Scientist: The target is a DUF1150 family protein from Paracoccaceae, possibly one domain of it: MTDKTNPKAFPAASGQPIVYVREAQRETLPDELKRAPGPIYALHDEAGNQLALTPDRKLAFALARRNDFEPHSVH

The starting design is an 86-residue minibinder: NLPSEFDIEKIAEKLKKKGLIREPFKPEKRPFSDDYDEYEFPLTVNGEPGVLVIIREKDSPGPPFIIFKNSKDKSGLDKVIELLNQ

Predicted complex (target, then binder):
Amino acid sequence: MTDKTNPKAFPAASGQPIVYVREAQRETLPDELKRAPGPIYALHDEAGNQLALTPDRKLAFALARRNDFEPHSVH
Amino acid sequence: NLPSEFDIEKIAEKLKKKGLIREPFKPEKRPFSDDYDEYEFPLTVNGEPGVLVIIREKDSPGPPFIIFKNSKDKSGLDKVIELLNQ
């Protein structure tokens, strides 16, 4: 069976891999961050893997771009 | 009401007790920028080498930026969090 001839990859408009930035649910954080004041943001790849956590949403976008990702906000 | 503080040494102790840290290791603060410090923890997670990077503002107990870098296993950060919360 050769059903692997149809790759599902969907490149971003820029050709860079996409990362999504959204507020993390408190229950998914390390215990050390669950009581942190204010929101914590998570960066996810297209497969849903969590790549990073940050308290600074603007920094998340900046660092994603510096690492050759195309960041997208998820509401 | 006591302020909650992120504690690098406690994280390092947890990681060591879980057997994740690649030896030899000592926690080492490195400059990331004028305002931020960086800590790197070389780990083996899910049988793959990686580096947990923690970046925090100097002289502040506030929450840090946390990244897990590895060449193959994109689920590594989720696994580290699971292990830290045990």

Where does it sit?

Colleague: Along the target's strand from Leu51 to Thr54, between one stretch around Pro30, Glu32 and Leu33 and a helix bearing Leu59 and Leu63. All structures and changes in binding here are computed, not measured.

Scientist: Each trial builds on the best design so far, the parent sequence. In the binder's first helix, Ile11 rests against target Glu32. If the I11F variant were built, would its predicted binding beat the parent's?

Colleague: Most likely, yes, so I11F is kept. Phe11 still meets Glu32, perhaps covering more of it with its ring. Target Leu33 also gains binder Ile66 as a neighbor and loses Phe6.

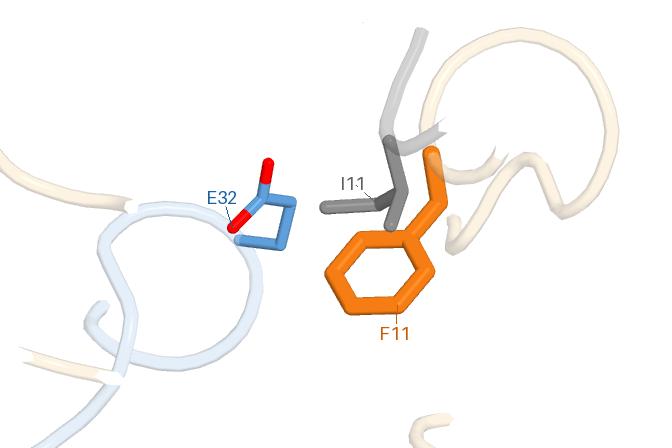
I11F beside target Glu32, with the old side chain gray, the new one orange and target residues blue. The close-ups each come from a single predicted structure, whose polar contacts are dashed; the text counts only contacts that most of the models share.

Scientist: Ile67, on the binder's fourth strand, touches target Ala52. Does I67M disrupt association?

Colleague: No, it is predicted to promote it, and is carried forward. Met67 keeps Ala52 and adds target Asn67, probably because its unbranched side chain reaches farther.

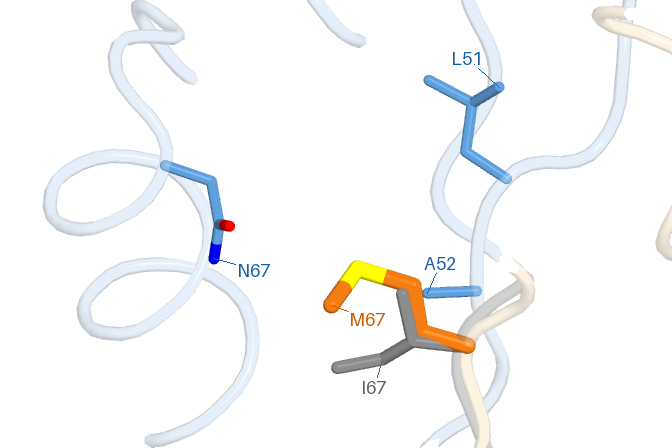
I67M with target Leu51, Ala52 and Asn67.

Scientist: Next door, Phe68 only grazes target Leu51. If the parent acquires F68M, which way does predicted binding move?

Colleague: It probably stays flat, so the parent stands. Met68 forms a backbone hydrogen bond with Leu51, as paired strands do, without evident benefit.

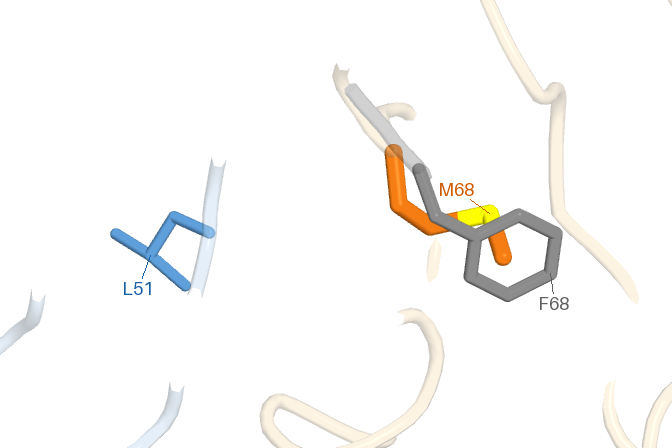
F68M beside target Leu51.

Scientist: Pro61, in a binder loop, has no lasting target contact. Does the P61T variant retain less affinity?

Colleague: No, it is predicted to hold more, and becomes the parent. Thr61 makes no steady contact either, though binder Phe6 returns to target Leu33. Removing proline's rigid ring may let the loop settle, but the contacts don't establish why.

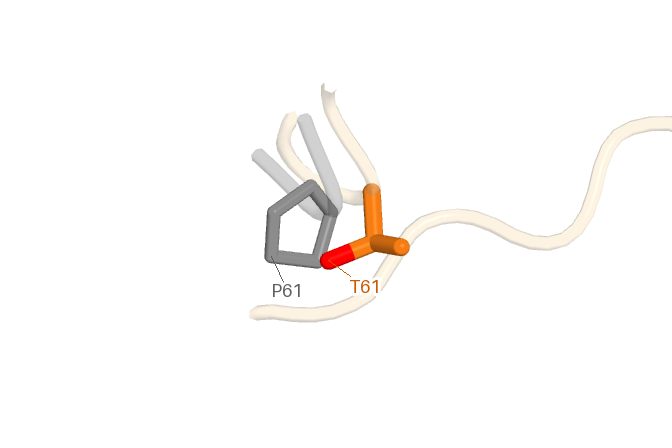
P61T, with no target residue near enough to draw.

Scientist: Asp78, in the binder's second helix, hydrogen-bonds to target Gln50. Does D78L give better predicted affinity?

Colleague: No, predicted affinity is about equal, and Asp78 stays. Leucine loses the bond and finds no other partner, suggesting that this bond contributes little.

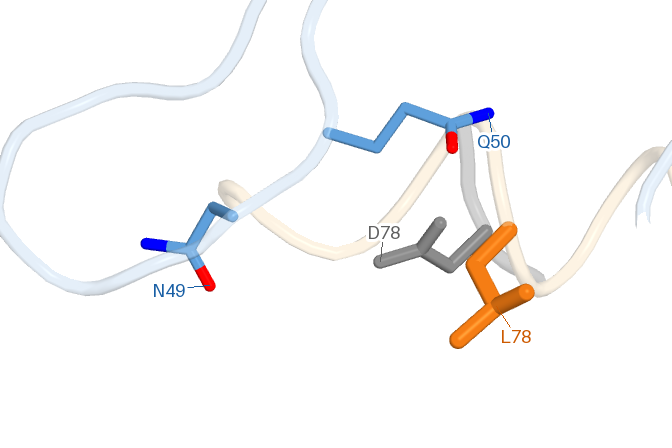
D78L with target Asn49 and Gln50.

Scientist: Ile55, on the binder's third strand, just brushes target Leu63. Would an I55Y variant be expected to beat the parent?

Colleague: Probably not; it would fall short. Tyr55 does press against Leu63, but its bulk or polar hydroxyl may suit that nonpolar spot poorly.

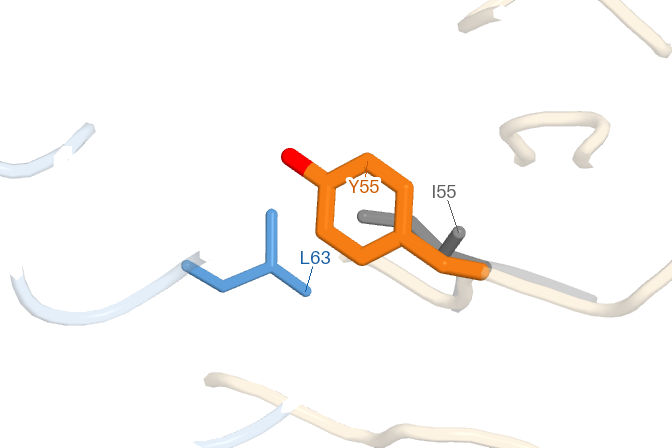
I55Y beside target Leu63.

Scientist: Ile81, in the binder's second helix, lies against target Pro30. Does I81M disrupt association?

Colleague: In the prediction, yes, so it is dropped. Met81 keeps Pro30 and reaches target Leu53. However, binder Asn85 leaves Pro30 and trades its bond to the target's Asp31 backbone for one to Thr28, while binder Asp78 shifts its bond to Gln50's backbone. The longer side chain may unsettle the helix's fit.

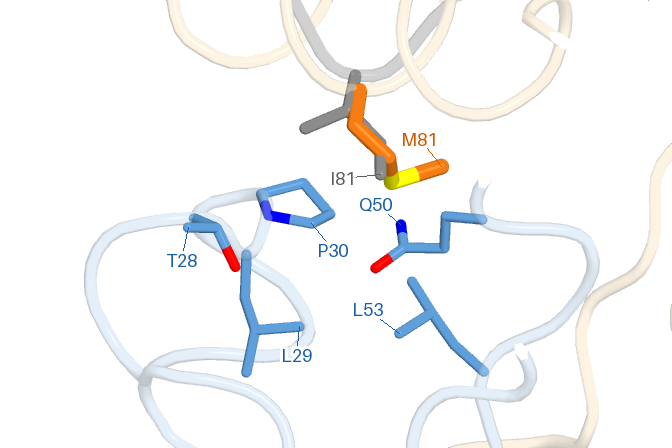
I81M with target Thr28, Leu29, Pro30, Gln50 and Leu53.

Scientist: Take F6S+I66F+F68L+N85G. Binder Phe6 touches target Glu32 and Leu33, Ile66 pairs backbones with Leu53, and Phe68 skims Leu51. Asn85 sits against Pro30 and Asp31 and bonds to the backbones of Leu29 and Asp31. Where would modelled binding go?

Colleague: Sharply downward, most likely. No reliable bound arrangement emerges, so new contacts can't be read. Losing Phe6's ring and Asn85's polar side chain could loosen the hold around Pro30, but no replacement can be blamed individually.

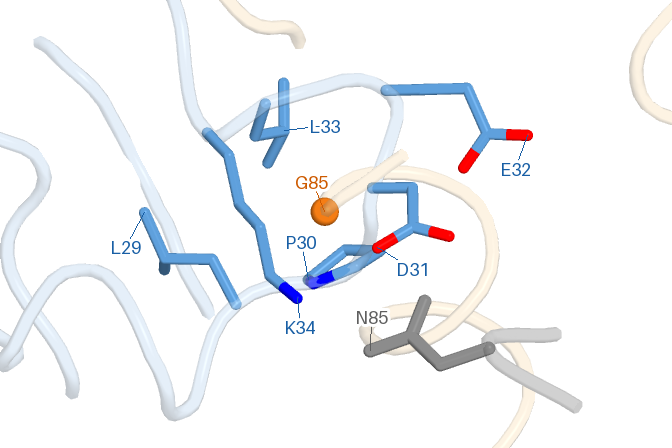
N85G, with the variant laid onto the earlier design's pose, near target Leu29 through Lys34.

Scientist: Binder Phe68 is still at the fringe of target Leu51. With Thr61 now in the parent, does F68M retain less affinity?

Colleague: No, predicted affinity is the same, and it isn't adopted. The backbone bond to Leu51 reappears, and binder Asp78 bonds to the target's Gln50 backbone. Either side chain seems acceptable here.

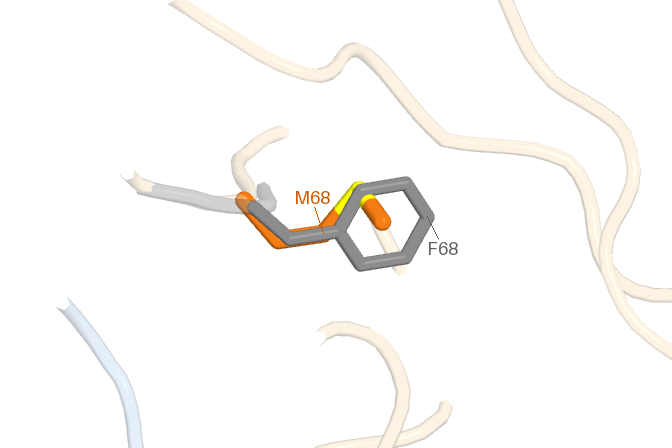
F68M, with no target residue close enough to show.

Scientist: Glu57, on the binder's third strand, has no stable target partner. Does E57K improve affinity?

Colleague: No, computed affinity is about equal, so Glu57 remains. Lysine finds no partner either, which may be why reversing the charge matters so little.

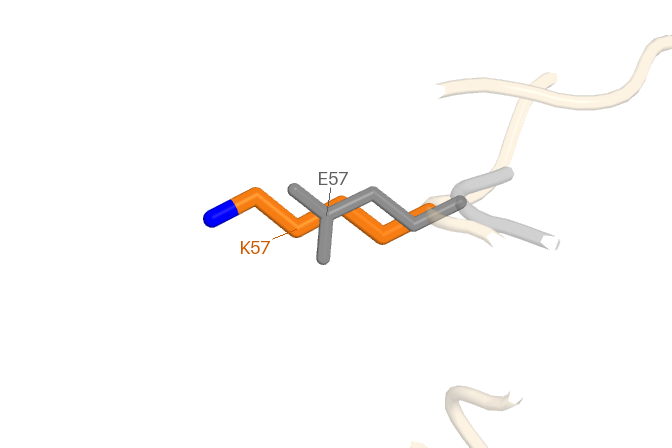
E57K, with no target residue within drawing range.

Scientist: Ser75, in a binder loop, scarcely reaches target Asn49. Would an S75Q variant be predicted to outdo the parent?

Colleague: Probably not; they'd be even. Glutamine is longer but its contact is just as marginal, and the parent is unchanged.

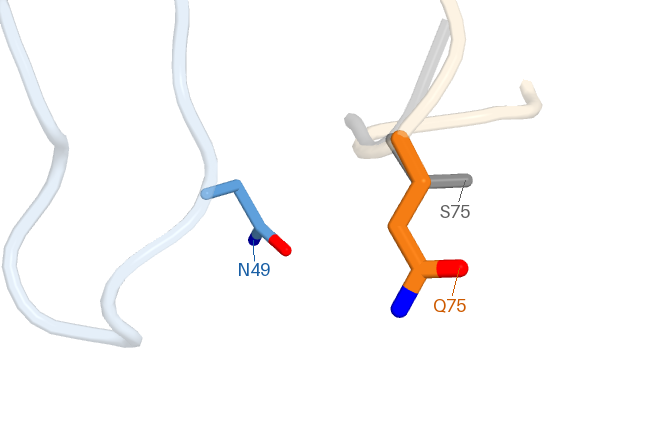
S75Q beside target Asn49.

Scientist: Ser4, near the binder's amino terminus, touches target Pro37. Does S4K disturb association?

Colleague: No, modelled association is unaffected, and Ser4 stays. Lys4 lies against target Arg35, while binder Leu2 picks up Asp31, Lys34 and Arg35. Contacts from a presumably mobile tail may be worth little.

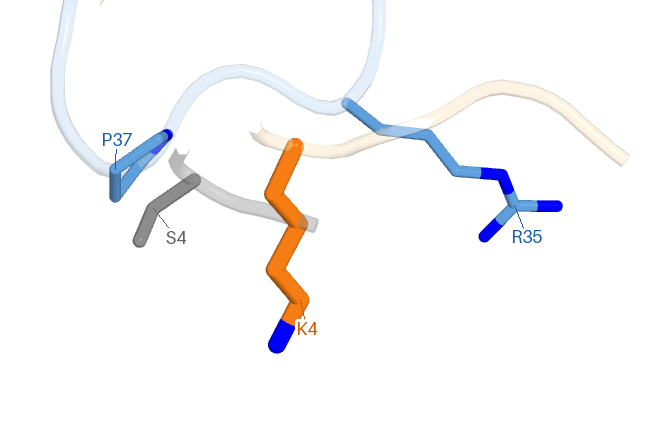
S4K with target Arg35 and Pro37.

Scientist: Phe65, on the binder's fourth strand, contacts target Ala52, Thr54, Leu59 and Leu63. Which way would F65R move computed binding?

Colleague: Far downward, most likely. Arg65 keeps only Thr54 and Leu59, and binder Phe32 loses Leu63. Placing a charge against this largely nonpolar patch is probably costly.

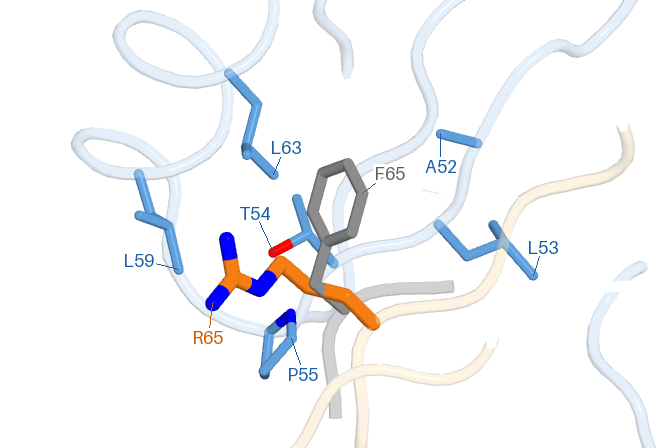
F65R with target Ala52 through Pro55, Leu59 and Leu63.

Scientist: Consider F65A+I66L+F68M+D78S. Binder Phe65 covers that same patch, Ile66 pairs with target Leu53, Phe68 grazes Leu51, and Asp78 bonds to Gln50. Does this variant retain less affinity?

Colleague: No, it is predicted to hold more, and all four replacements are kept. Ala65 touches only Thr54. Leu66 preserves the Leu53 pairing and nestles against Pro30 and Leu33, Met68 pairs with Leu51, and Ser78 hardly reaches Gln50.

Elsewhere, binder Phe32 gains a backbone hydrogen bond to target Arg66, Ile81 meets Leu29, and Glu57 nears the like-charged Asp56. Binder Pro63 loses target Ile40, and Leu77 loses Gln50 and Leu51. Leu66's packing may help, but credit can't be assigned, and F68M alone was neutral. Alanine's tolerance in this setting suggests arginine's trouble goes beyond losing the ring.

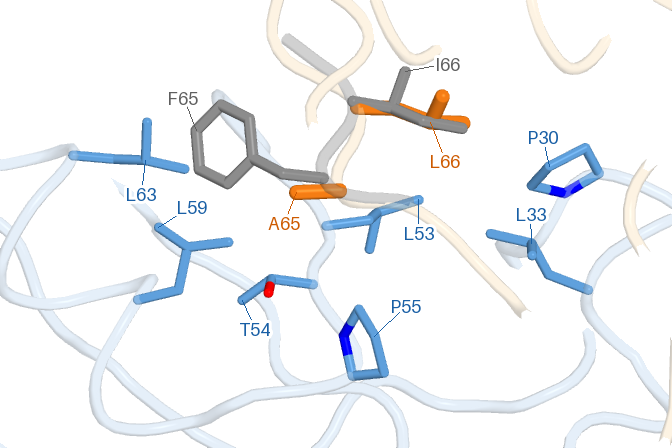
F65A and I66L with target Pro30, Leu33, Leu53, Thr54, Pro55, Leu59 and Leu63.

Scientist: Now F11L+F32D+M67W+G76F. Binder Phe11 touches target Glu32. Phe32, on the first strand, meets Leu59, Leu63 and Arg66, Met67 meets Ala52 and Asn67, and Gly76, in the second helix, has no steady contact. Is predicted affinity better?

Colleague: No, it is predicted to be poorer, so the parent stays. Leu11, Asp32 and Phe76 have no lasting contacts. Trp67 adds target Leu43 and Leu63, and binder Met68 and Leu77 settle against Leu51. Losing two aromatic contacts may outweigh those gains, though the effects can't be separated.

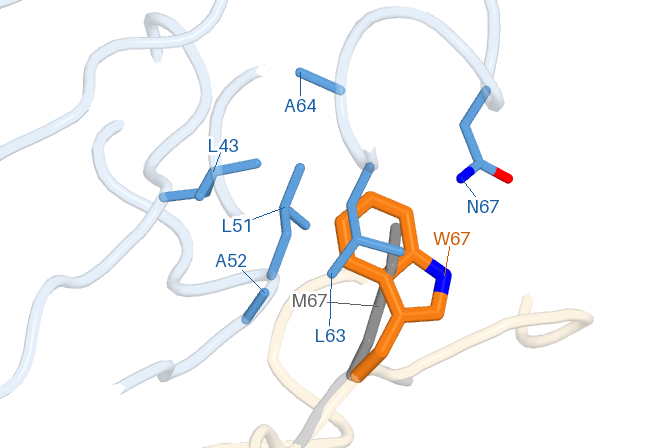
M67W with target Leu43, Leu51, Ala52, Leu63, Ala64 and Asn67.

Scientist: What about F11M+F32V+P63A+N85I? Binder Phe11 and Phe32 have those same partners, loop residue Pro63 touches target Pro55, and Asn85 holds Leu29 through Asp31. Would it be expected to beat the parent?

Colleague: Probably not; it would fall far short. Met11 and Val32 lose their contacts, Ala63 keeps Pro55, and Ile85 moves to Glu32 without asparagine's hydrogen bonds. The binder shifts: its Arg30 and Glu38 reach target Arg66 and its Tyr36 reaches Ala62, while its Phe6 and Lys14 let go. Weakening both flanks together may explain the slip.

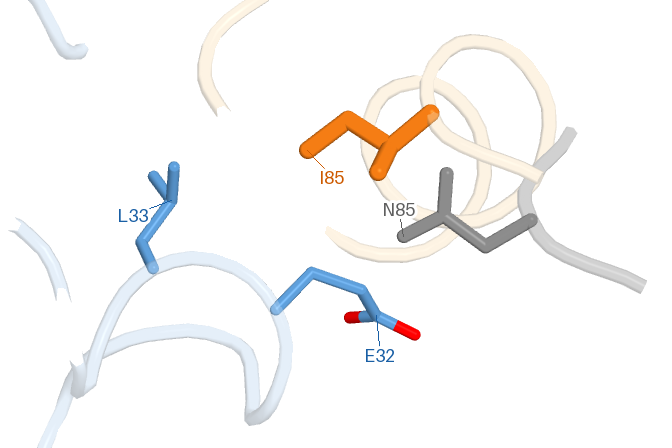
N85I, with the old binder laid onto the new pose, near target Glu32 and Leu33.

Scientist: Lys14, in the binder's first helix, forms a salt bridge with target Glu32. Does K14F disrupt association?

Colleague: Yes, it is predicted to, and Lys14 stays. Phe14 has no steady contact, binder Phe11 loses Glu32, and Phe6 loses Leu33. Binder Ile55 gains target Leu59, Leu77 regains Gln50 and Leu51, and Glu57 leaves Asp56, apparently without compensating. The bridge likely helps position the neighboring rings.

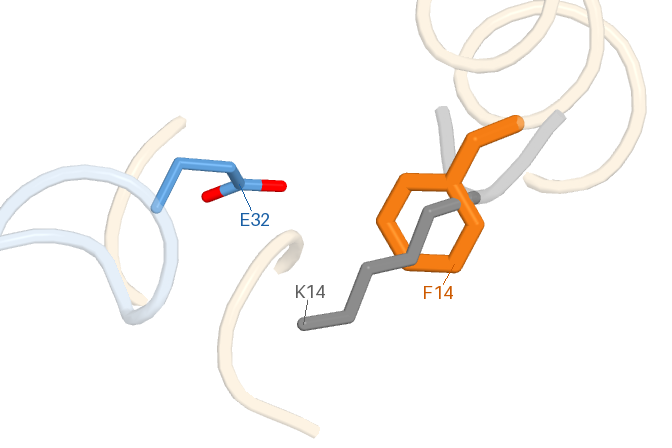
K14F beside target Glu32.

Scientist: Which design comes out best overall?

Colleague: The one carrying I11F+P61T+F65A+I66L+I67M+F68M+D78S, with a confidently modelled interface and far better predicted binding than the start: NLPSEFDIEKFAEKLKKKGLIREPFKPEKRPFSDDYDEYEFPLTVNGEPGVLVIIREKDSTGPPALMMKNSKDKSGLSKVIELLNQ

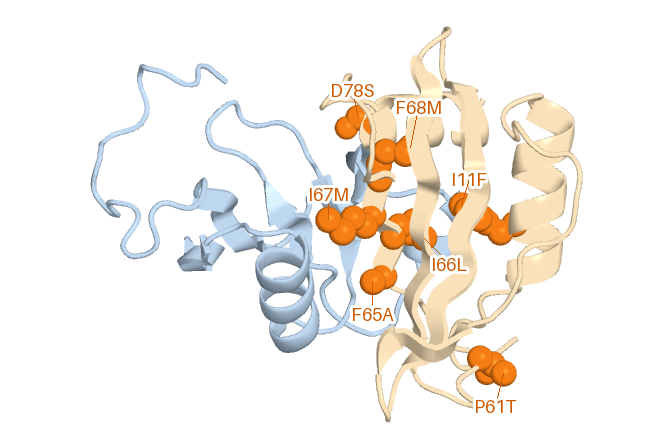
The final complex, with the target pale blue, the binder pale orange and side chains that differ from the start as orange spheres.

Scientist: So what does this target want from a binder?

Colleague: The predictions favor a strand that pairs with target Leu51 and Leu53, with methionine at binder position 67 reaching Ala52 and Asn67. Leu66 and a small Ala65 suit it as part of a combination. On one flank, they favor Phe11 and a positive Lys14 at target Glu32, and Ile81 at Pro30. Binder Phe6 at Leu33, Asn85 bonding to the target backbone, and Phe32 over Leu59 and Leu63 look worth keeping, though they are only changed in groups. Threonine is preferred to proline in the loop at 61.

They disfavor arginine at binder position 65, tyrosine at 55, methionine at 81 and giving up the Lys14 salt bridge. The single replacements at 4, 57, 68, 75 and 78 make little difference, and extra contacts alone are no guide to better predicted binding.